# Designing a minibinder against a pentapeptide repeat protein

The surface our binder covers is the C-terminal stretch of a pentapeptide repeat protein from Crocosphaera watsonii. Its strands and loops offer backbone for hydrogen bonding, hydrophobic side chains for packing, and a few charges.

Target sequence: MPTFLHRVNLQKSNLKQSNLQGAWLVDAQLMEANLQETNFNYANLKGANLAGANLTHSRLDSAVLEQVNFCGTIMSNGAISLKGCSVQGIYDFSPNNYRKHYSINRSFD

Starting minibinder, 71 residues: MKLNLEISFPEEPDEKQKKILKELQKIVDETPKSEKEELFEKIQDKLQELIDYSVENGGKNMPGVRFQITD

The predicted pose of the binder on its target:
């Protein structure tokens, strides 16, 4: 039986190294959770909120990822994802100590 | 409406990073204002490409990104 976690609230939880293979996580709230090294193979994450979560070294083979919010999520390969960020909002993923800065601006008057 | 996009790096961007930045500038400059939703998607996709390139190279010269829309 797959683990049934439909609409579960696991926001900011520490699930590092958890085995959630095949878990039913539809609409789960996983914002800012530590999911490092977690096995999500074959899990159903449709509609889950993973904003700001850390998926470093997690496994997502054959997982269902439709409609997942990955805004600011550290993906399994270490990349920060911008997928699911509001296009009408503000996001800032820039360290303060970087030396080379490029500005691109446009006005729609 | 004003679009403000800031991209930063620890060091001078390499030739591939510069190419991606030029493509991003072109998207921002050339997408008609009647296609604002497509513009935002194109920006986000191109920024993701820039981030992914750094990850593929061992995290070297990882970009910082800031995206803001104001009235």
């Amino acid at each position: 039986m797959p683990t049934f976690l439909h609409r579960v609230n696991l926001q900011k939880s520490n699930l590092k190294q958890s085995n959630l293979q095949g878990a039913w996580l539809v609409d789960a709230q996983l914002m800012e959770a530590n999911l490092q090294e977690t096995n999500f193979n074959y899990a159903n994450l449709k509609g889950a909120n993973l904003a700001g979560a850390n998926l470093t070294h997690s496994r997502l083979d054959s997982a269902v990822l439709e409609q997942v919010n990955f805004c600011g999520t550290i993906m399994s390969n270490g990349a920060i994802s911008l997928k699911g960020c509001s296009v009408q909002g503000i996001y800032d993923f820039s360290p303060n100590n970087y030396r080379k800065h490029y500005s691109i601006n446009r006005s729609f008057d | 409406m004003k679009l403000n996009l800031e991209i930063s790096f620890p060091e001078e961007p390499d030739e591939k990073q510069k190419k991606i930045l030029k493509e991003l500038q072109k998207i921002v400059d050339e997408t008609p204002k009647s296609e604002k939703e497509e513009l935002f998607e194109k920006i986000q996709d191109k920024l993701q490409e820039l981030i992914d390139y750094s990850v593929e190279n061992g995290g070297k010269n990882m970009p910082g990104v800031r995206f803001q829309i104001t009235d």

The binder's first strand pairs with target R99 to F108, and its second with target Y91 to F93. Helix 1 rests on target Y102, I104 and R106, while helix 2 reaches A79, L82 and V87.

All structures and effects described here are computed, not measured. Each trial mutates the best binder so far, called the reference, and is compared with it.

## Trial 1: L39→M + V55→L

L39→M + V55→L probably impairs binding, according to the prediction, and is dropped. Both helix 2 positions keep their partners, 39 packing on target F108 and 55 on target A79. The contacts do not explain the loss or show which mutation causes it.

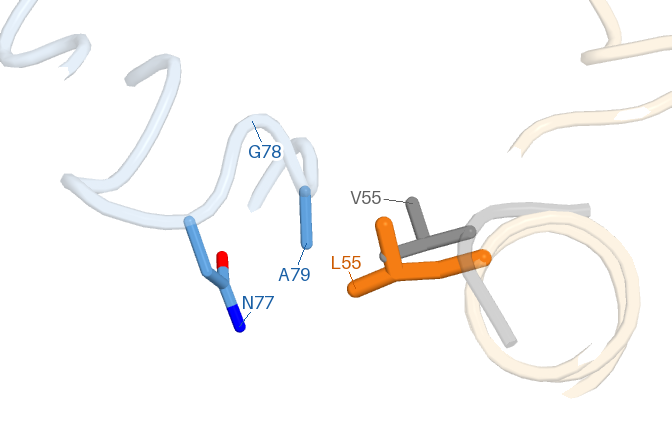
V55→L near target N77, G78 and A79, with the old side chain gray, the new one orange and target residues blue. Each close-up shows one of several predicted models, with close polar atoms joined by dashes; a bond that most other predictions lack is treated as absent in the text.

## Trial 2: D29→E

Our calculations indicate that D29→E is neutral toward complex formation, so the reference stays. Either acid on helix 1 only grazes target R106, and the extra length brings no salt bridge.

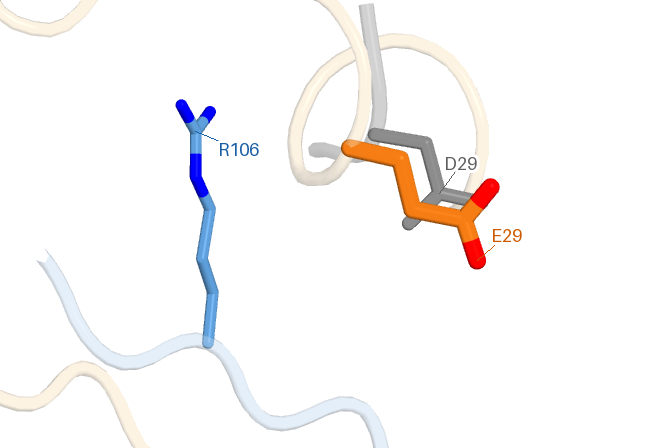
D29→E beside target R106.

## Trial 3: Q44→K

As I read the prediction, Q44→K is a gain for binding, and it becomes the reference. The glutamine on helix 2 only brushes target L82, C85, V87 and Y91, whereas the lysine hydrogen-bonds to the backbone of C85. Binder F40 also gains packing on target C85 and S86, and binder F67 on C85. The longer donor seems to secure this target loop against the binder's aromatic rings.

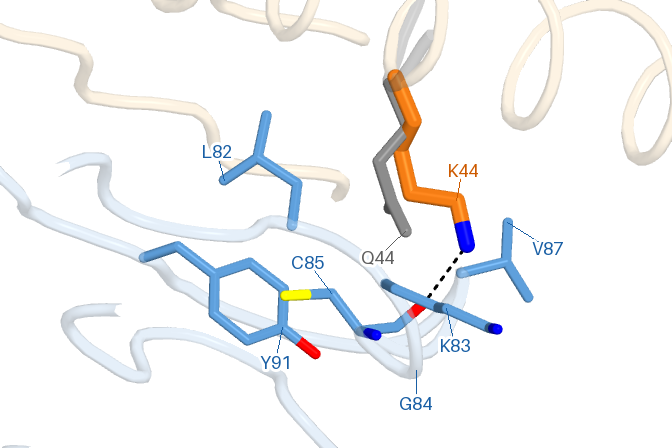
Q44→K among target L82, K83, G84, C85, V87 and Y91.

## Trial 4: S8→I + V65→L

Applied to the reference, S8→I + V65→L is predicted to disfavor binding and is discarded. On strand 1, isoleucine touches target Y98 and H101 just as serine does. On strand 2, leucine keeps the backbone pairing with target F93 and adds packing on L82, while binder F67 trades target C85 for F93. Added hydrophobic bulk is no guarantee of a better fit, though neither mutation can be singled out.

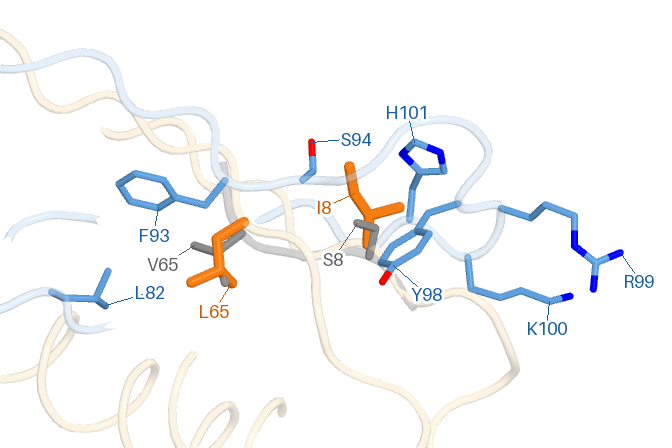
S8→I + V65→L with target L82, F93, S94, Y98 and H101.

## Trial 5: I69→M

The computed annotation for I69→M is affinity-neutral, and I69 stays. Both side chains pack on target V87 from strand 2. Small changes elsewhere may cancel, as binder K36 gains V87 while binder F67 loses target C85.

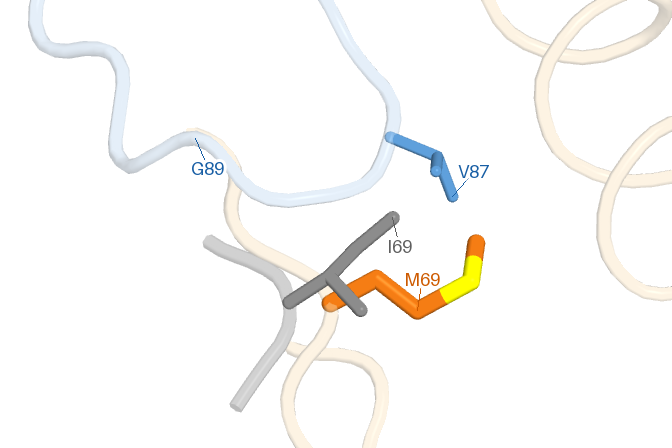
I69→M near target V87 and G89.

## Trial 6: I7→M

I7→M probably improves binding in the model and is carried forward. The isoleucine on strand 1 contributes backbone pairing with target Y102. Methionine keeps this and also packs on Y102 and I104, presumably because its unbranched chain reaches farther. Binder V65 and F67 gain packing on target F93 too.

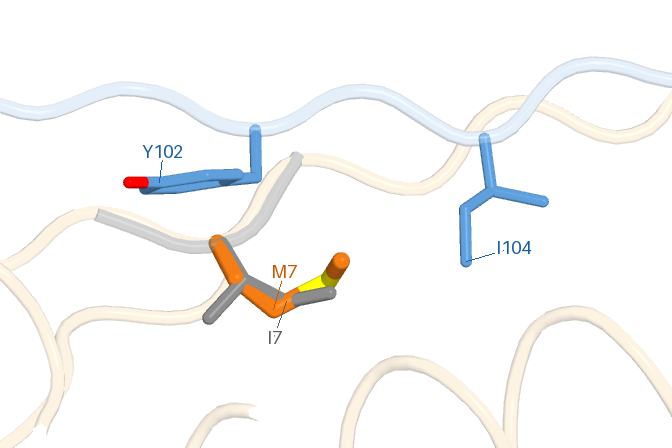
I7→M with target Y102 and I104.

## Trial 7: S8→F

Our calculations indicate that S8→F disfavors complex formation, so the reference is unchanged. The ring keeps serine's contacts with target Y98 and H101 and adds S94, while binder E12 gains a salt bridge with target K100. These added contacts do not account for the decline.

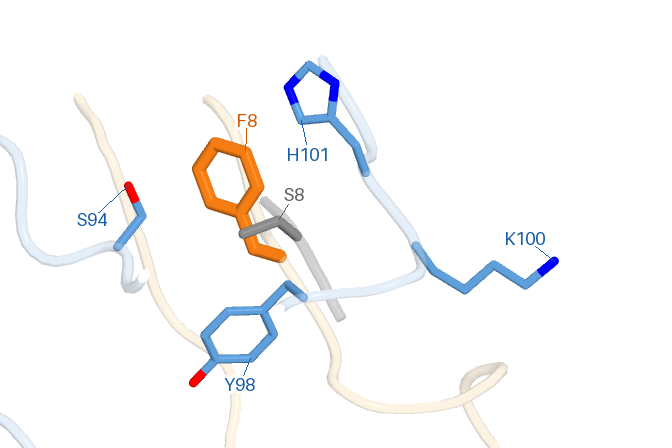
S8→F among target S94, Y98, K100 and H101.

## Trial 8: S8→F + M62→N

The way I see it, S8→F + M62→N is a predicted gain for binding, and the pair enters the reference. F8 now packs on target P95 as well as S94, Y98 and H101. In the loop before strand 2, M62 makes a backbone hydrogen bond to target Y98, whereas N62 has no lasting target contact.

Comparison with trial 7 shows that M62→N makes the difference when F8 is present, perhaps by letting the ring settle against P95. Its effect alone is untested.

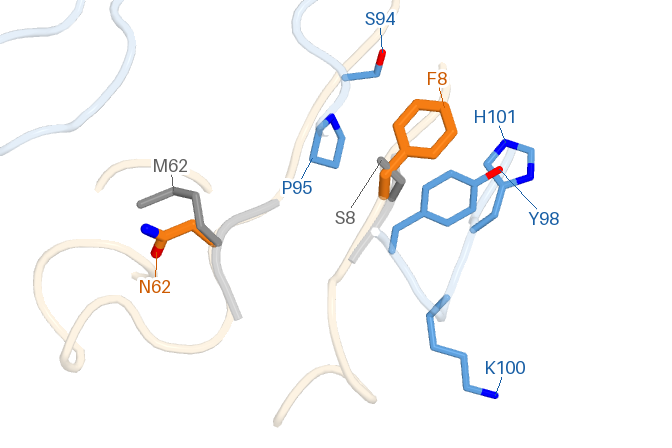
S8→F + M62→N with target S94, P95, Y98, K100 and H101.

## Trial 9: E30→V

On this reference, E30→V is expected to be binding-neutral and is not kept. Both residues on helix 1 make only glancing contact with target R106, which likely explains why the charge matters little.

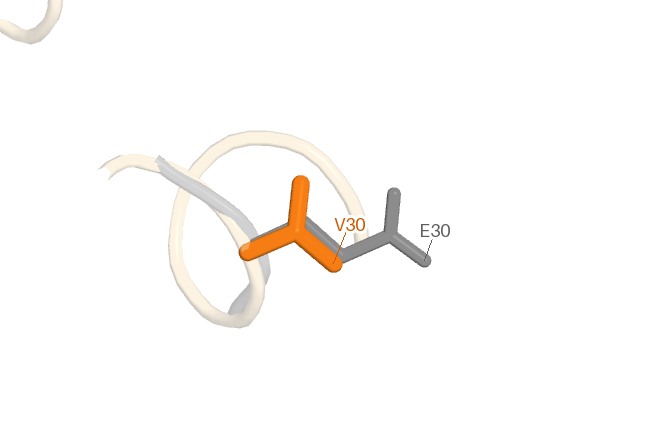
E30→V, with no target residue near enough to draw.

## Trial 10: L47→W

The predicted annotation for L47→W is strongly affinity-reducing, so leucine stays on helix 2. Tryptophan still packs on target L82 and adds a hydrogen bond to the backbone of I80, but binder Q48 loses its own bond there. Binder F8 also loses target P95. The large ring may crowd a site that leucine already fills.

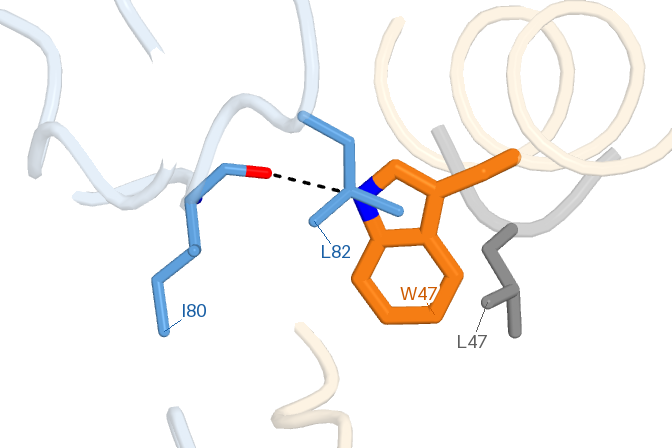
L47→W against target I80 and L82.

## Trial 11: E12→I

E12→I is predicted to impair binding and is dropped. From the loop after strand 1, glutamate packs on target K100 and forms a salt bridge with it. Isoleucine makes no stable contact, suggesting that the opposite charge holds this pair together.

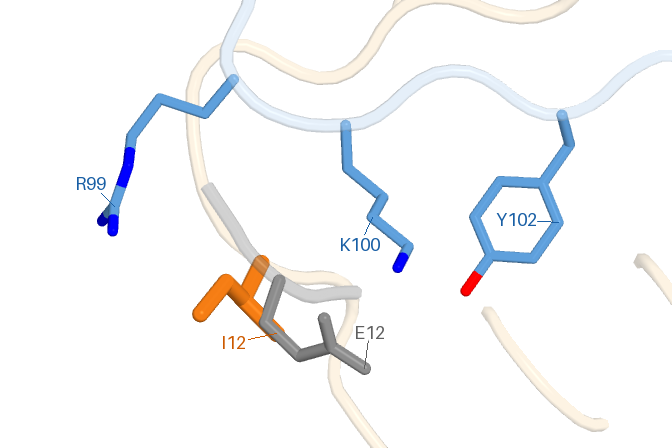
E12→I near target R99, K100 and Y102.

## Trial 12: F67→Y

Our calculations indicate that F67→Y works against complex formation, and F67 remains. Phenylalanine on strand 2 packs among target L82, Y91 and F93. Tyrosine keeps only the packing and backbone pairing with Y91. Its hydroxyl probably suits this hydrophobic cluster poorly.

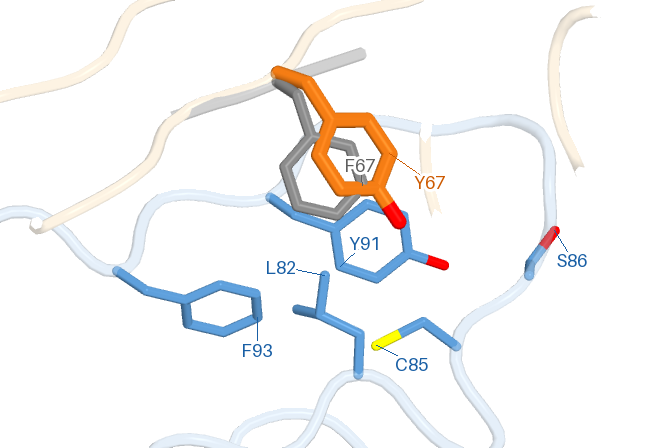
F67→Y among target L82, C85, S86, Y91 and F93.

## Trial 13: M7→I + K33→E

I read M7→I + K33→E as a non-event for predicted binding, and the reference stands. Position 7 loses its packing on target Y102 and I104, while loop position 33 packs on target F108 with either charge. Binder L3 gains packing on target R106, and binder K36 moves from V87 to F108. These shifts may offset the loss, or methionine may matter less here than in trial 6.

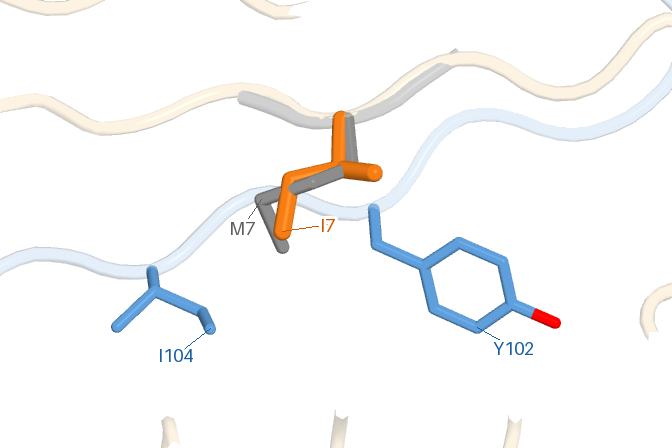
M7→I beside target Y102 and I104.

## Trial 14: M7→I + F8→E

Applied to the reference, M7→I + F8→E disfavors modelled binding and is discarded. Position 7 again loses its packing. E8 hydrogen-bonds to target S94 and H101 but gives up packing on S94 and P95, and binder E6 loses H101. Trial 13 points suspicion toward F8→E, though neither trial isolates it.

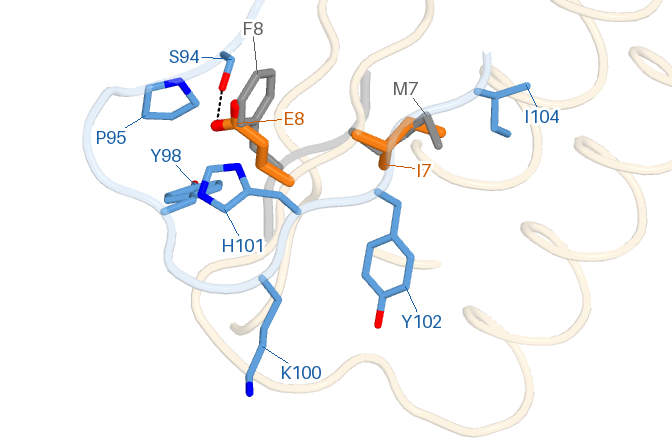
M7→I + F8→E with target S94, P95, Y98, H101, Y102 and I104.

## Trial 15: F40→V

The computed annotation for F40→V is affinity-reducing, so F40 stays. From helix 2, phenylalanine spans target C85, S86 and V87, while valine reaches only V87. It appears too short to cover the loop.

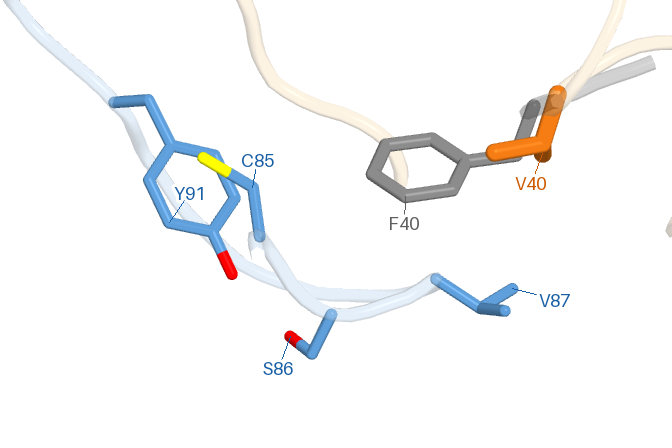
F40→V facing target C85, S86, V87 and Y91.

## Trial 16: K2→S + L21→K

K2→S + L21→K is predicted to impair binding severely and is dropped. In the reference, K2 on strand 1 skims target R106 and S107, while L21 on helix 1 packs on target Y102. The variant cannot be placed reliably on the target, so its contacts are unknown. A charge replacing a packed leucine is the likelier cause, but that is untested.

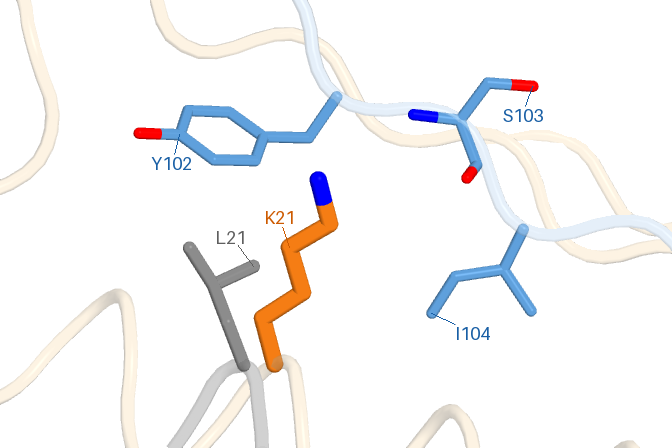
L21→K laid onto the reference's pose, near target Y102, S103 and I104.

## Trial 17: F40→N

Our calculations indicate that F40→N strongly disfavors complex formation, and F40 is retained. Like valine, asparagine touches target V87 but loses C85 and S86. Its greater cost suggests that polarity compounds the loss of size.

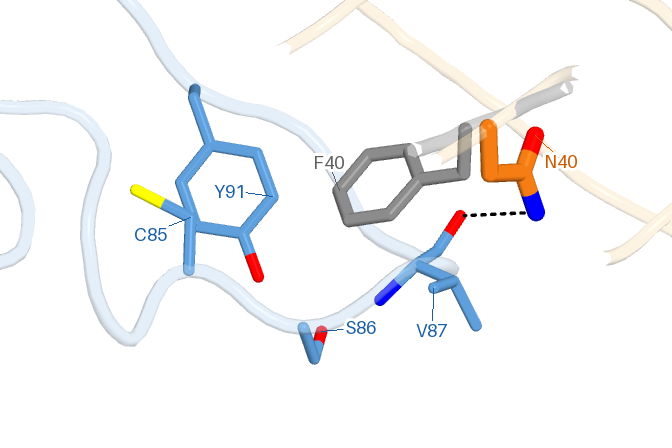
F40→N facing target C85, S86, V87 and Y91.

## Trial 18: R66→L

To my eye, R66→L is a large loss for predicted binding, and arginine stays. Leucine still packs on target D92 but cannot form the salt bridge. Binder V65 and F67 also lose their packing on target F93, so the charge pair may hold strand 2 in place.

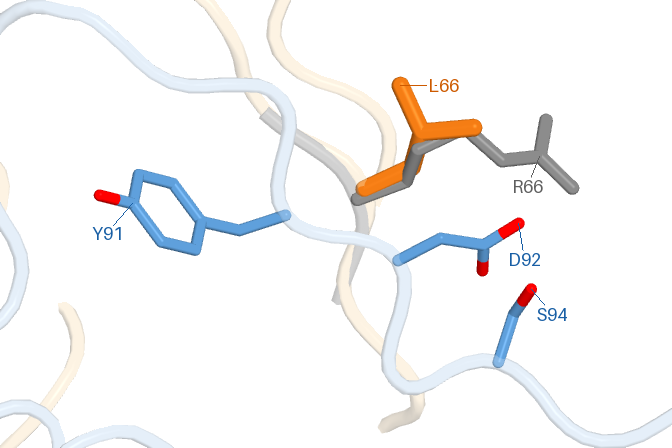
R66→L with target Y91, D92 and S94.

## What this target wants from a binder

The best design comes from trial 8 and carries Q44→K + I7→M + S8→F + M62→N. It is predicted to bind far better than the start, with a confidently modelled interface.

Final sequence: MKLNLEMFFPEEPDEKQKKILKELQKIVDETPKSEKEELFEKIKDKLQELIDYSVENGGKNNPGVRFQITD

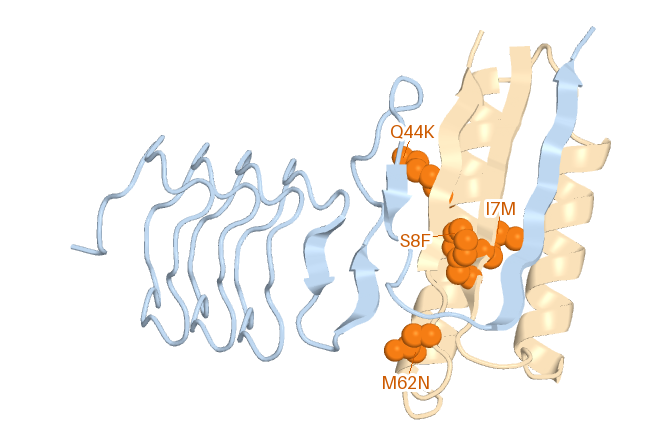
The final complex, with the target pale blue, the binder pale orange and side chains that differ from the start as orange spheres.

The predictions favor two binder strands pairing with the target's backbone, supported by well-fitted hydrophobic side chains. These include F40 across target C85 to V87, F67 among target L82, Y91 and F93, L47 on target L82, and probably L21 on target Y102. Methionine at 7 can add packing, though its benefit may depend on context. F8 is favored together with N62, but not with M62.

Among polar contacts, the predictions favor binder R66 opposite target D92, E12 opposite target K100, and K44 reaching the backbone of target C85. Binder positions 29, 30 and 69 tolerate the substitutions tried.

They disfavor shrinking F40, adding a hydroxyl at 67, placing tryptophan at 47, and replacing either salt-bridging residue with a hydrophobic one. A charge at 21 is also suspect.